Interviewer: How does a small helical binder grip a surface where greasy methionines and leucines lie among charged side chains and exposed backbone?

Designer: That is the problem posed by this site on phosphatidylinositol N-acetylglucosaminyltransferase subunit A from olive, Olea europaea subsp. europaea. Every structure and binding verdict here is a prediction from a modelled interface, not a measurement.

Interviewer: The target sequence is: MLRDVYQIPHRRVHVIINGVDEDDFREDFRLGQEFRSKIGIPQNASIVLGVAGRLVKDKGHSLLHEAFSELKLKYPNVYLIVAGSGPWKQRYKDLGPQSIVLGSMSPSELRAFYNAINIFVNPTLRPQGLDLTLMEAMMSGKPVMASRFPSIKGTIVVKDEFGFMFSPNVESLSQALELVAI

The starting 71-residue binder, where all replacements are made, is: SYEEAMRVLRSIYRKLRASGGRPVVSDEELRRLESIADELISAKGDDERSRIYRRYGSIFKFYAEILRLSQ

In silico complex, binder last:
């Protein structure tokens, strides 16, 4: 087999990821596909949502949990992958096999995580400072869904090619999620 | 261009990461990101390259709005 550096995955993924520069979040399709395979996302998954960070109520995990519980009933091939720890970790696990909870992740593991998702969700319940996970997802070339503040209900930029804003309530988030799930 | 927008975004990220996410992003940095994003959004055509430009332009514009609101 011709040696193809990007085709020698296991050792390079684990070793190279350690110690990488903090600005090395970038699009890497192969890294994402390898990670999907590793964590059990089937090749026929229609869309993979991602959320990361502290799994606490202020970050809107109650909204995303409820919205995804409804979404998965309508779309059997959508997936949610969850990076982080906190009180909502077990609640995400309780959603079943379409909700994959990964636990706390190192920066090198997060590089793979962001490349494995189709869209990053930041469903915070209140205004907060800049969320570095949101920037990391964008630097990995991923569209984002984020709460808009002050709460302008129904302010959603909804296009396949765009990022989305939604009011921080279950109905608005569910509408945004359904548009990307189609 | 896309690569120029990514350089600006990475520069902002590096500053924010070093400070723990607290420093004020300058108006000039935000306007530059917005200007590049507007250029990318304006790409015409139905080809894959034009769709990629519009997608990233919209993402960068959306991110600039989030940065502005987080100041």

Is there any binding benefit from Tyr13 to Asp?

Designer: None. It's a large predicted liability. In helix 1, Tyr13 lies against the target's Leu132, Met135 and Met139 and hydrogen-bonds to its Glu136. The variant has no reliable pose. Aspartate probably covers too little nonpolar surface and brings negative charge near that glutamate.

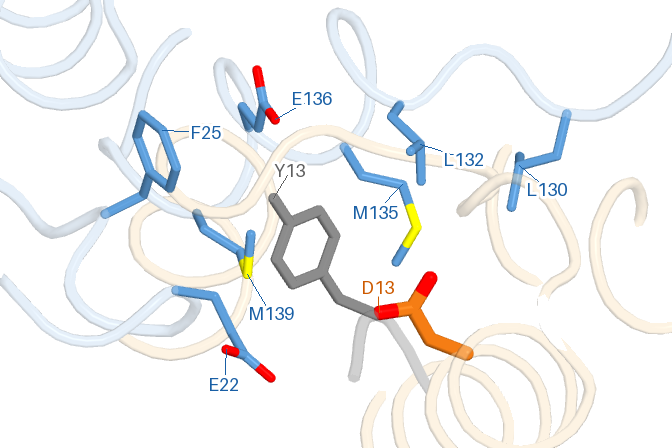
Tyr13 to Asp overlaid on the earlier pose near target Leu132, Met135, Glu136 and Met139, with the old side chain gray, the new orange and target residues blue. Only one of the repeated predictions is pictured each time, with dashes for its possible hydrogen bonds; the discussion ignores those that don't recur across predictions.

Interviewer: How does binding shift, if at all, with Ile12 to Arg?

Designer: It shifts sharply downward in the prediction. Ile12, in helix 1, rests on the target's Met135. With arginine the binder cannot be placed confidently, perhaps because a long, charged side chain suits that greasy contact poorly.

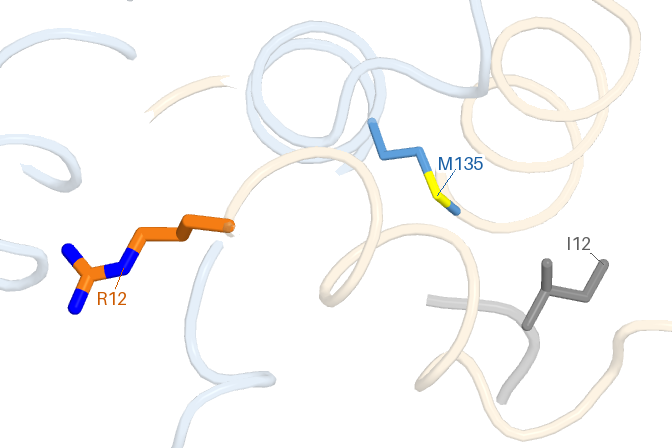
Ile12 to Arg overlaid on the earlier pose beside target Met135.

Interviewer: Summarise the binding consequence of Tyr56 to His.

Designer: Reduced predicted binding. Tyr56, in helix 3, lies against Gly141 in a target loop. The variant's pose is uncertain, but a smaller, more polar ring may cover that backbone less well.

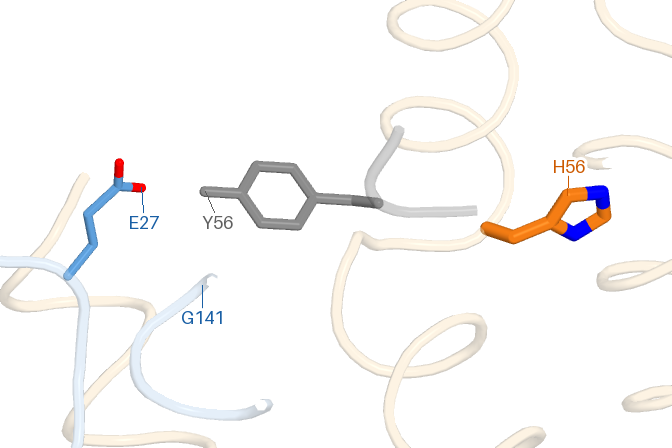
Tyr56 to His overlaid on the earlier pose near target Glu27 and Gly141.

Interviewer: What is the expected affinity change for Arg17 to Lys, Phe60 to Tyr and Leu67 to Phe together?

Designer: A decrease. Arg17, in helix 1, grazes the target's Glu22 and Leu132. In helix 3, Phe60 brushes target Met138 and Leu67 rests on target Leu130. No dependable pose emerges, and the blame can't be divided.

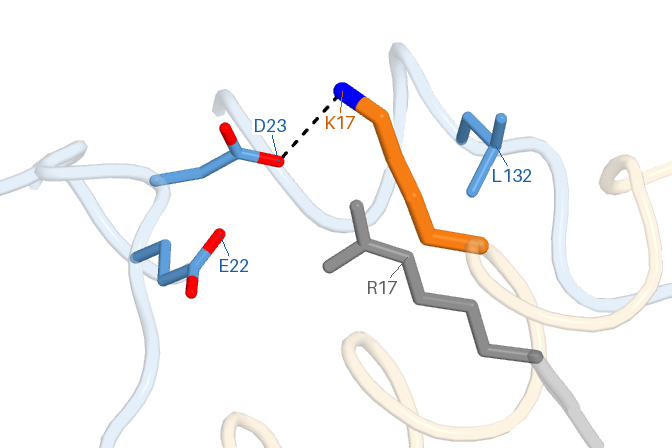
Arg17 to Lys near target Glu22, Asp23 and Leu132.

Interviewer: Is binding better after Tyr2 to Ser, Tyr13 to Phe and Ile59 to Leu, or not?

Designer: Not. It's predicted to be far worse, with no trustworthy pose. Tyr2 only skims the target's Glu27, while Ile59, in helix 3, meets its Met138 and Pro143. Phe13 lacks the hydroxyl that bonds to target Glu136, a plausible cost that this round doesn't isolate.

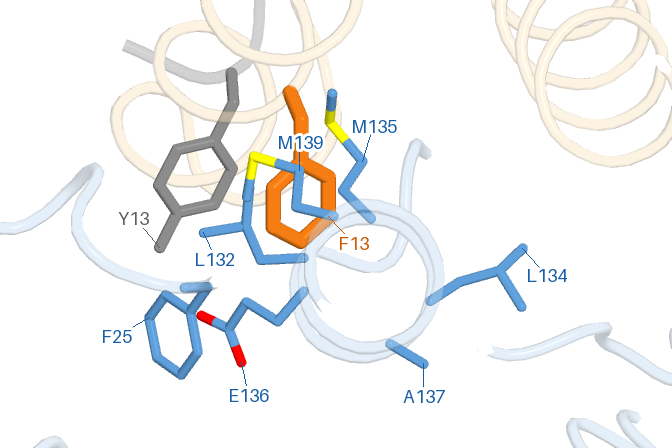
Tyr13 to Phe overlaid on the earlier pose near target Met135, Glu136 and Met139.

Interviewer: Do Arg55 to Lys, Ile66 to Val and Leu69 to Phe bring stronger binding than the best design so far?

Designer: No, predicted binding weakens. Of these helix 3 residues, only Arg55 has a steady contact, with the target's Pro143. The variant's placement is unresolved, so contacts can't identify the cause.

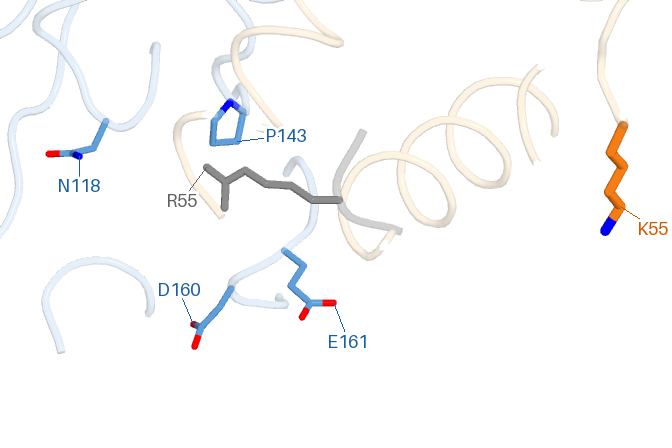
Arg55 to Lys overlaid on the earlier pose near target Pro143, Asp160 and Glu161.

Interviewer: Any binding benefit from Leu9 to Tyr?

Designer: None. It's a predicted liability. Leu9, in helix 1, nestles among the target's Met135, Met138 and Met139. Tyrosine yields no convincing pose; its rigid ring and polar tip may fit this cluster badly.

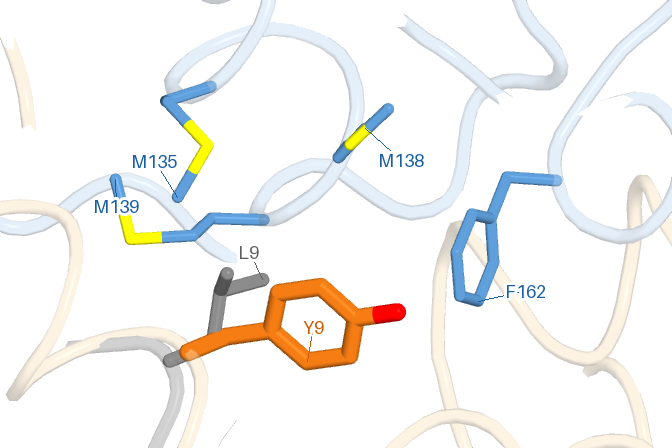
Leu9 to Tyr beside target Met135, Met138 and Met139.

Interviewer: How does binding shift with Leu9 to Asp?

Designer: Steeply downward, by prediction, and again the pose is uncertain. Burying a carboxylate among those methionines would strip away its water without offering a partner. Both replacements suggest a spot suited to an aliphatic side chain of about leucine's size.

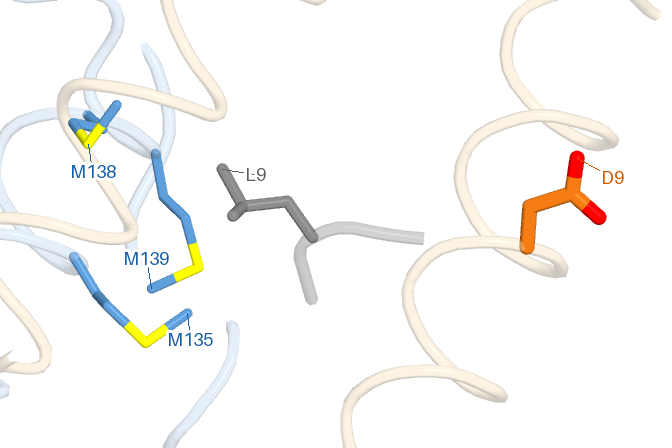
Leu9 to Asp overlaid on the earlier pose beside target Met135, Met138 and Met139.

Interviewer: Sum up the binding consequence of Arg17 to His alone.

Designer: Reduced binding is predicted, without a settled pose. Arg17's slight contacts hardly explain that, though the shorter, mostly neutral histidine might lose some attraction to the target's Glu22.

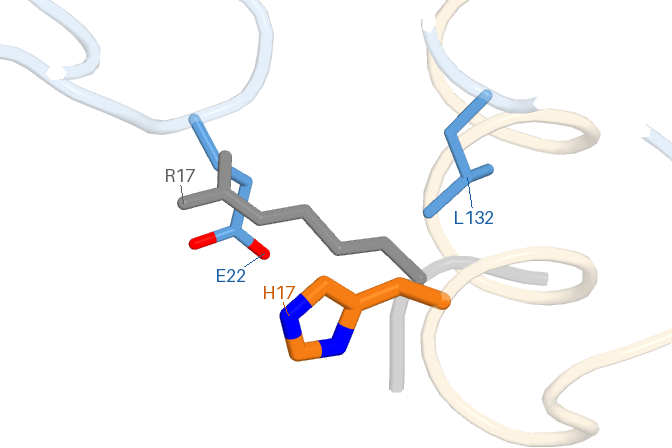
Arg17 to His overlaid on the earlier pose near target Glu22 and Leu132.

Interviewer: What affinity change is expected for Tyr63 to His?

Designer: A decrease. Tyr63, in helix 3, sits on the target's Leu130, Leu134, Met135 and Met138. The variant has no firm placement, and histidine's polar ring is probably a poor match for so oily a patch.

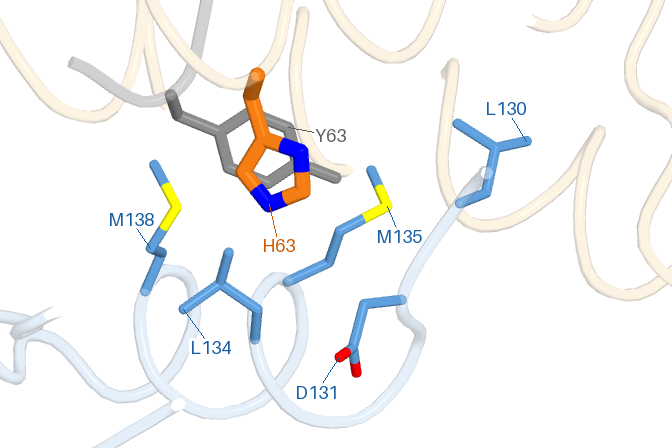
Tyr63 to His near target Leu130, Leu134, Met135 and Met138.

Interviewer: Is binding better after Tyr63 to Ile, or not?

Designer: Better, yes, in the prediction, and this becomes the best design so far. Ile63 keeps the target's Leu130 and Met138 while giving up its Leu134 and Met135. Taken with histidine, that suggests a wholly nonpolar fit matters more here than a ring or a wide reach.

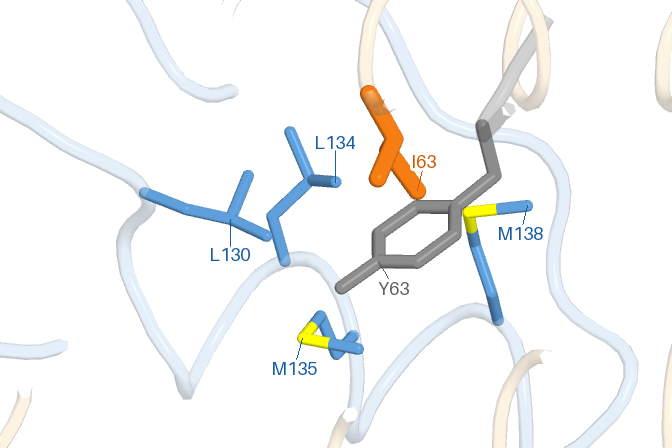
Tyr63 to Ile near target Leu130, Leu134, Met135 and Met138.

Interviewer: Does Ile12 to Val bind more strongly than that design?

Designer: No, predicted binding is about the same, so Ile12 stays. Valine still touches the target's Met135. The binder's Leu16 loses that methionine, while its Arg17 gains a salt bridge to target Glu22 and its Tyr13 and Phe62 add packing. Position 12 seems to tolerate a smaller side chain that remains nonpolar.

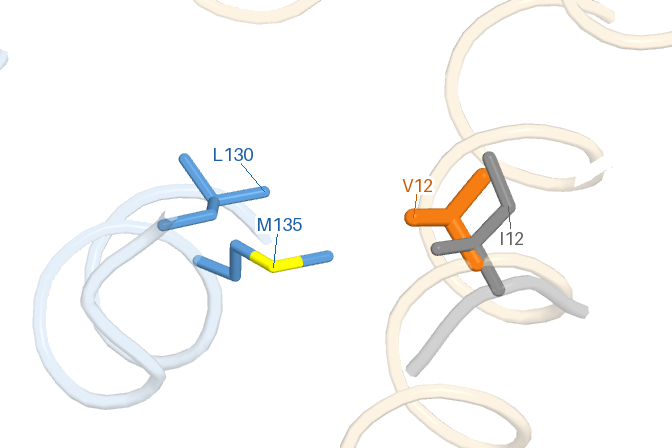
Ile12 to Val near target Leu130 and Met135.

Interviewer: Any binding benefit from Glu34 to Tyr, Ile41 to Arg and Ile59 to Ser together?

Designer: Yes, a large predicted benefit, and all three carry forward. Positions 34 and 41, in helix 2, have no steady target contact before or after. Ile59 touches the target's Met138 and Val144; serine keeps both, adds its Pro143 and hydrogen-bonds to the Val144 backbone. A small hydroxyl group can suit such exposed strand backbone.

The pose also shifts. The binder's Tyr2 bonds to target Glu27, Arg55 reaches target Val180, and Tyr56 moves its backbone bond from target Lys142 to Met138. The binder's Arg10 and Leu16 lose contacts with target Met139 and Met135, respectively. This round can't credit any single replacement.

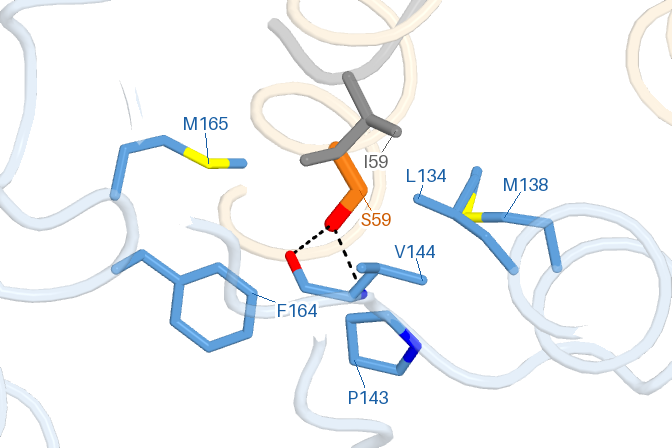
Ile59 to Ser near target Met138, Pro143 and Val144.

Interviewer: How does binding shift with Arg55 to Phe, Phe62 to Leu and Glu65 to Pro?

Designer: Far downward, the prediction says. Phe55 keeps the target's Pro143 and Phe164 but trades its Val180 for Phe162. Leu62 retains target Ala146 and Met165, and position 65 remains marginal. Elsewhere, despite some gains, the binder's Tyr56 loses target Met138 and its Met6 loses target Met139. Proline lacks a backbone NH and may distort helix 3, though its effect isn't isolated.

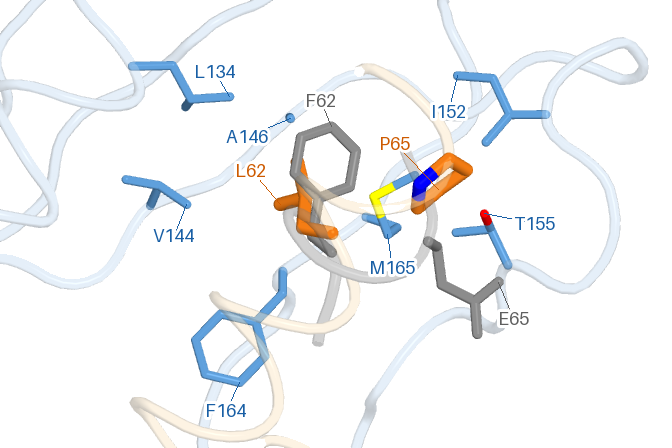
Phe62 to Leu and Glu65 to Pro near target Ala146, Thr155 and Met165.

Interviewer: Summarise the binding consequence of Tyr56 to Phe.

Designer: Reduced predicted binding. The ring still covers the target's Met138, Gly141, Lys142 and Pro143, but the hydrogen bond to the Met138 backbone disappears, and a new bond from the binder's Arg10 to the target's Met139 backbone doesn't compensate. With the histidine result, this suggests both tyrosine's reach and its hydroxyl matter.

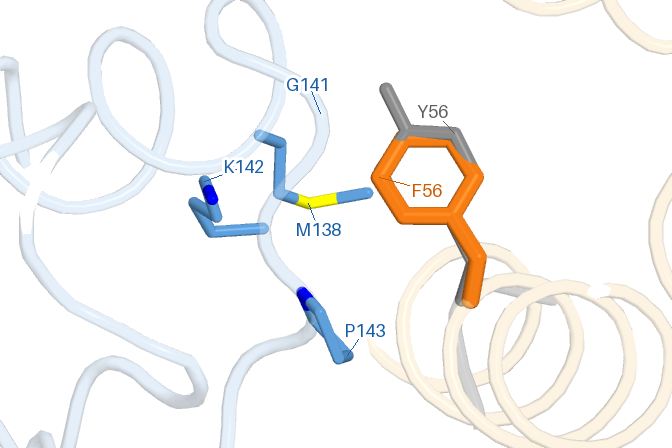
Tyr56 to Phe beside target Met138, Gly141, Lys142 and Pro143.

Interviewer: What is the expected affinity change for Arg41 to Gln?

Designer: A large decrease. Neither residue touches the target steadily, so direct contacts don't explain it. The pose shifts, and the binder's Arg55, Tyr56 and Ser59 lose the target's Val180, Pro143 and Val144, respectively. Arginine may support the pose through longer-range attraction or the binder's own fold.

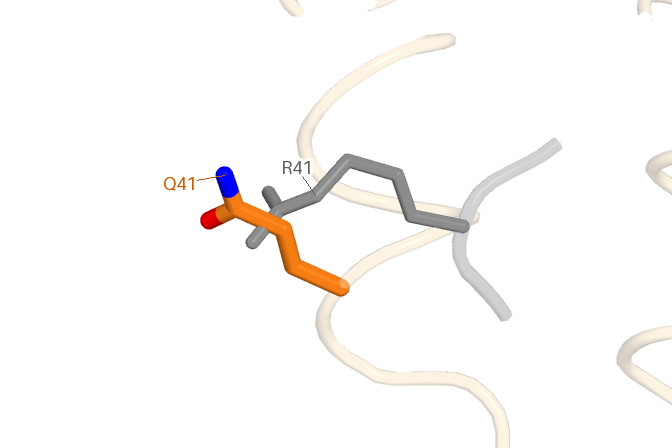
Arg41 to Gln with the old binder overlaid on the new pose and no target residue close enough to draw.

Interviewer: Is binding better after Leu69 to Glu, or not?

Designer: Better, yes, as modelled, and the replacement is kept. Leu69, near the end of helix 3, merely brushes the target's Ile156. Glu69 hydrogen-bonds to the target's Ser151 and to the backbone of its Ile152 and Lys153, while its own backbone also bonds to that lysine. A carboxylate suits a loop offering hydroxyl and amide donors, which probably outweighs the binder's Arg10 losing contact with target Arg26.

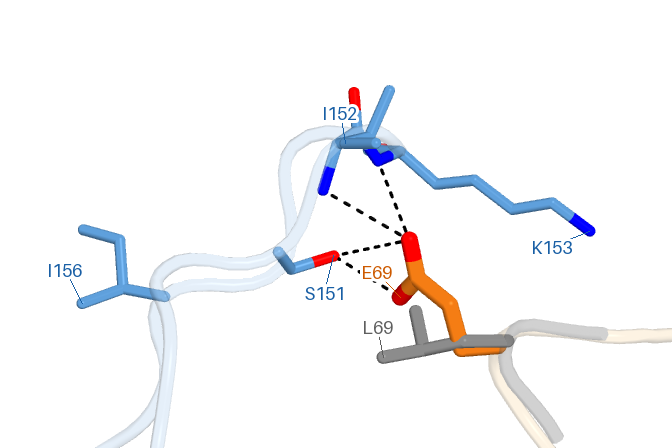
Leu69 to Glu near target Ser151, Ile152, Lys153 and Ile156.

Interviewer: Which design is best overall?

Designer: The one combining Glu34 to Tyr, Ile41 to Arg, Ile59 to Ser, Tyr63 to Ile and Leu69 to Glu. It is predicted to bind far better than the start, with a confident interface.

Its sequence is: SYEEAMRVLRSIYRKLRASGGRPVVSDEELRRLYSIADELRSAKGDDERSRIYRRYGSSFKFIAEILRESQ

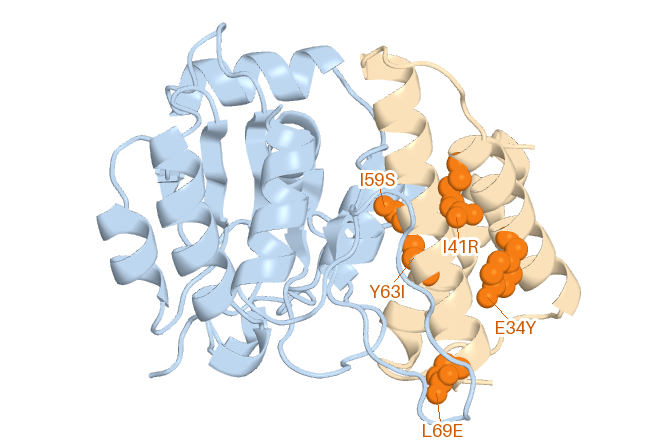
The final complex, with the target pale blue, the binder pale orange and side chains that differ from the start as orange spheres.

Interviewer: What does this target want from a binder?

Designer: The predictions favor a nonpolar center: binder Leu9, Ile or Val at 12, and Ile63 against the target's Leu130, Leu134, Met135, Met138 and Met139. They favor tyrosines at 13 and 56, which combine packing with hydrogen bonds to target Glu136 and the Met138 backbone.

Around that center, they favor polar partners: binder Glu69 for the target's Ser151 to Lys153 loop and, less certainly, Ser59 for its Val144 backbone. They also favor keeping the binder's Arg17 and Arg41; in the final model, the latter forms a salt bridge with target Glu161 and lies against target Phe162.

They disfavor charge at binder positions 9, 12 and 13, tyrosine at 9, histidine at 17, 56 or 63, removing Tyr56's hydroxyl and, tentatively, proline within helix 3.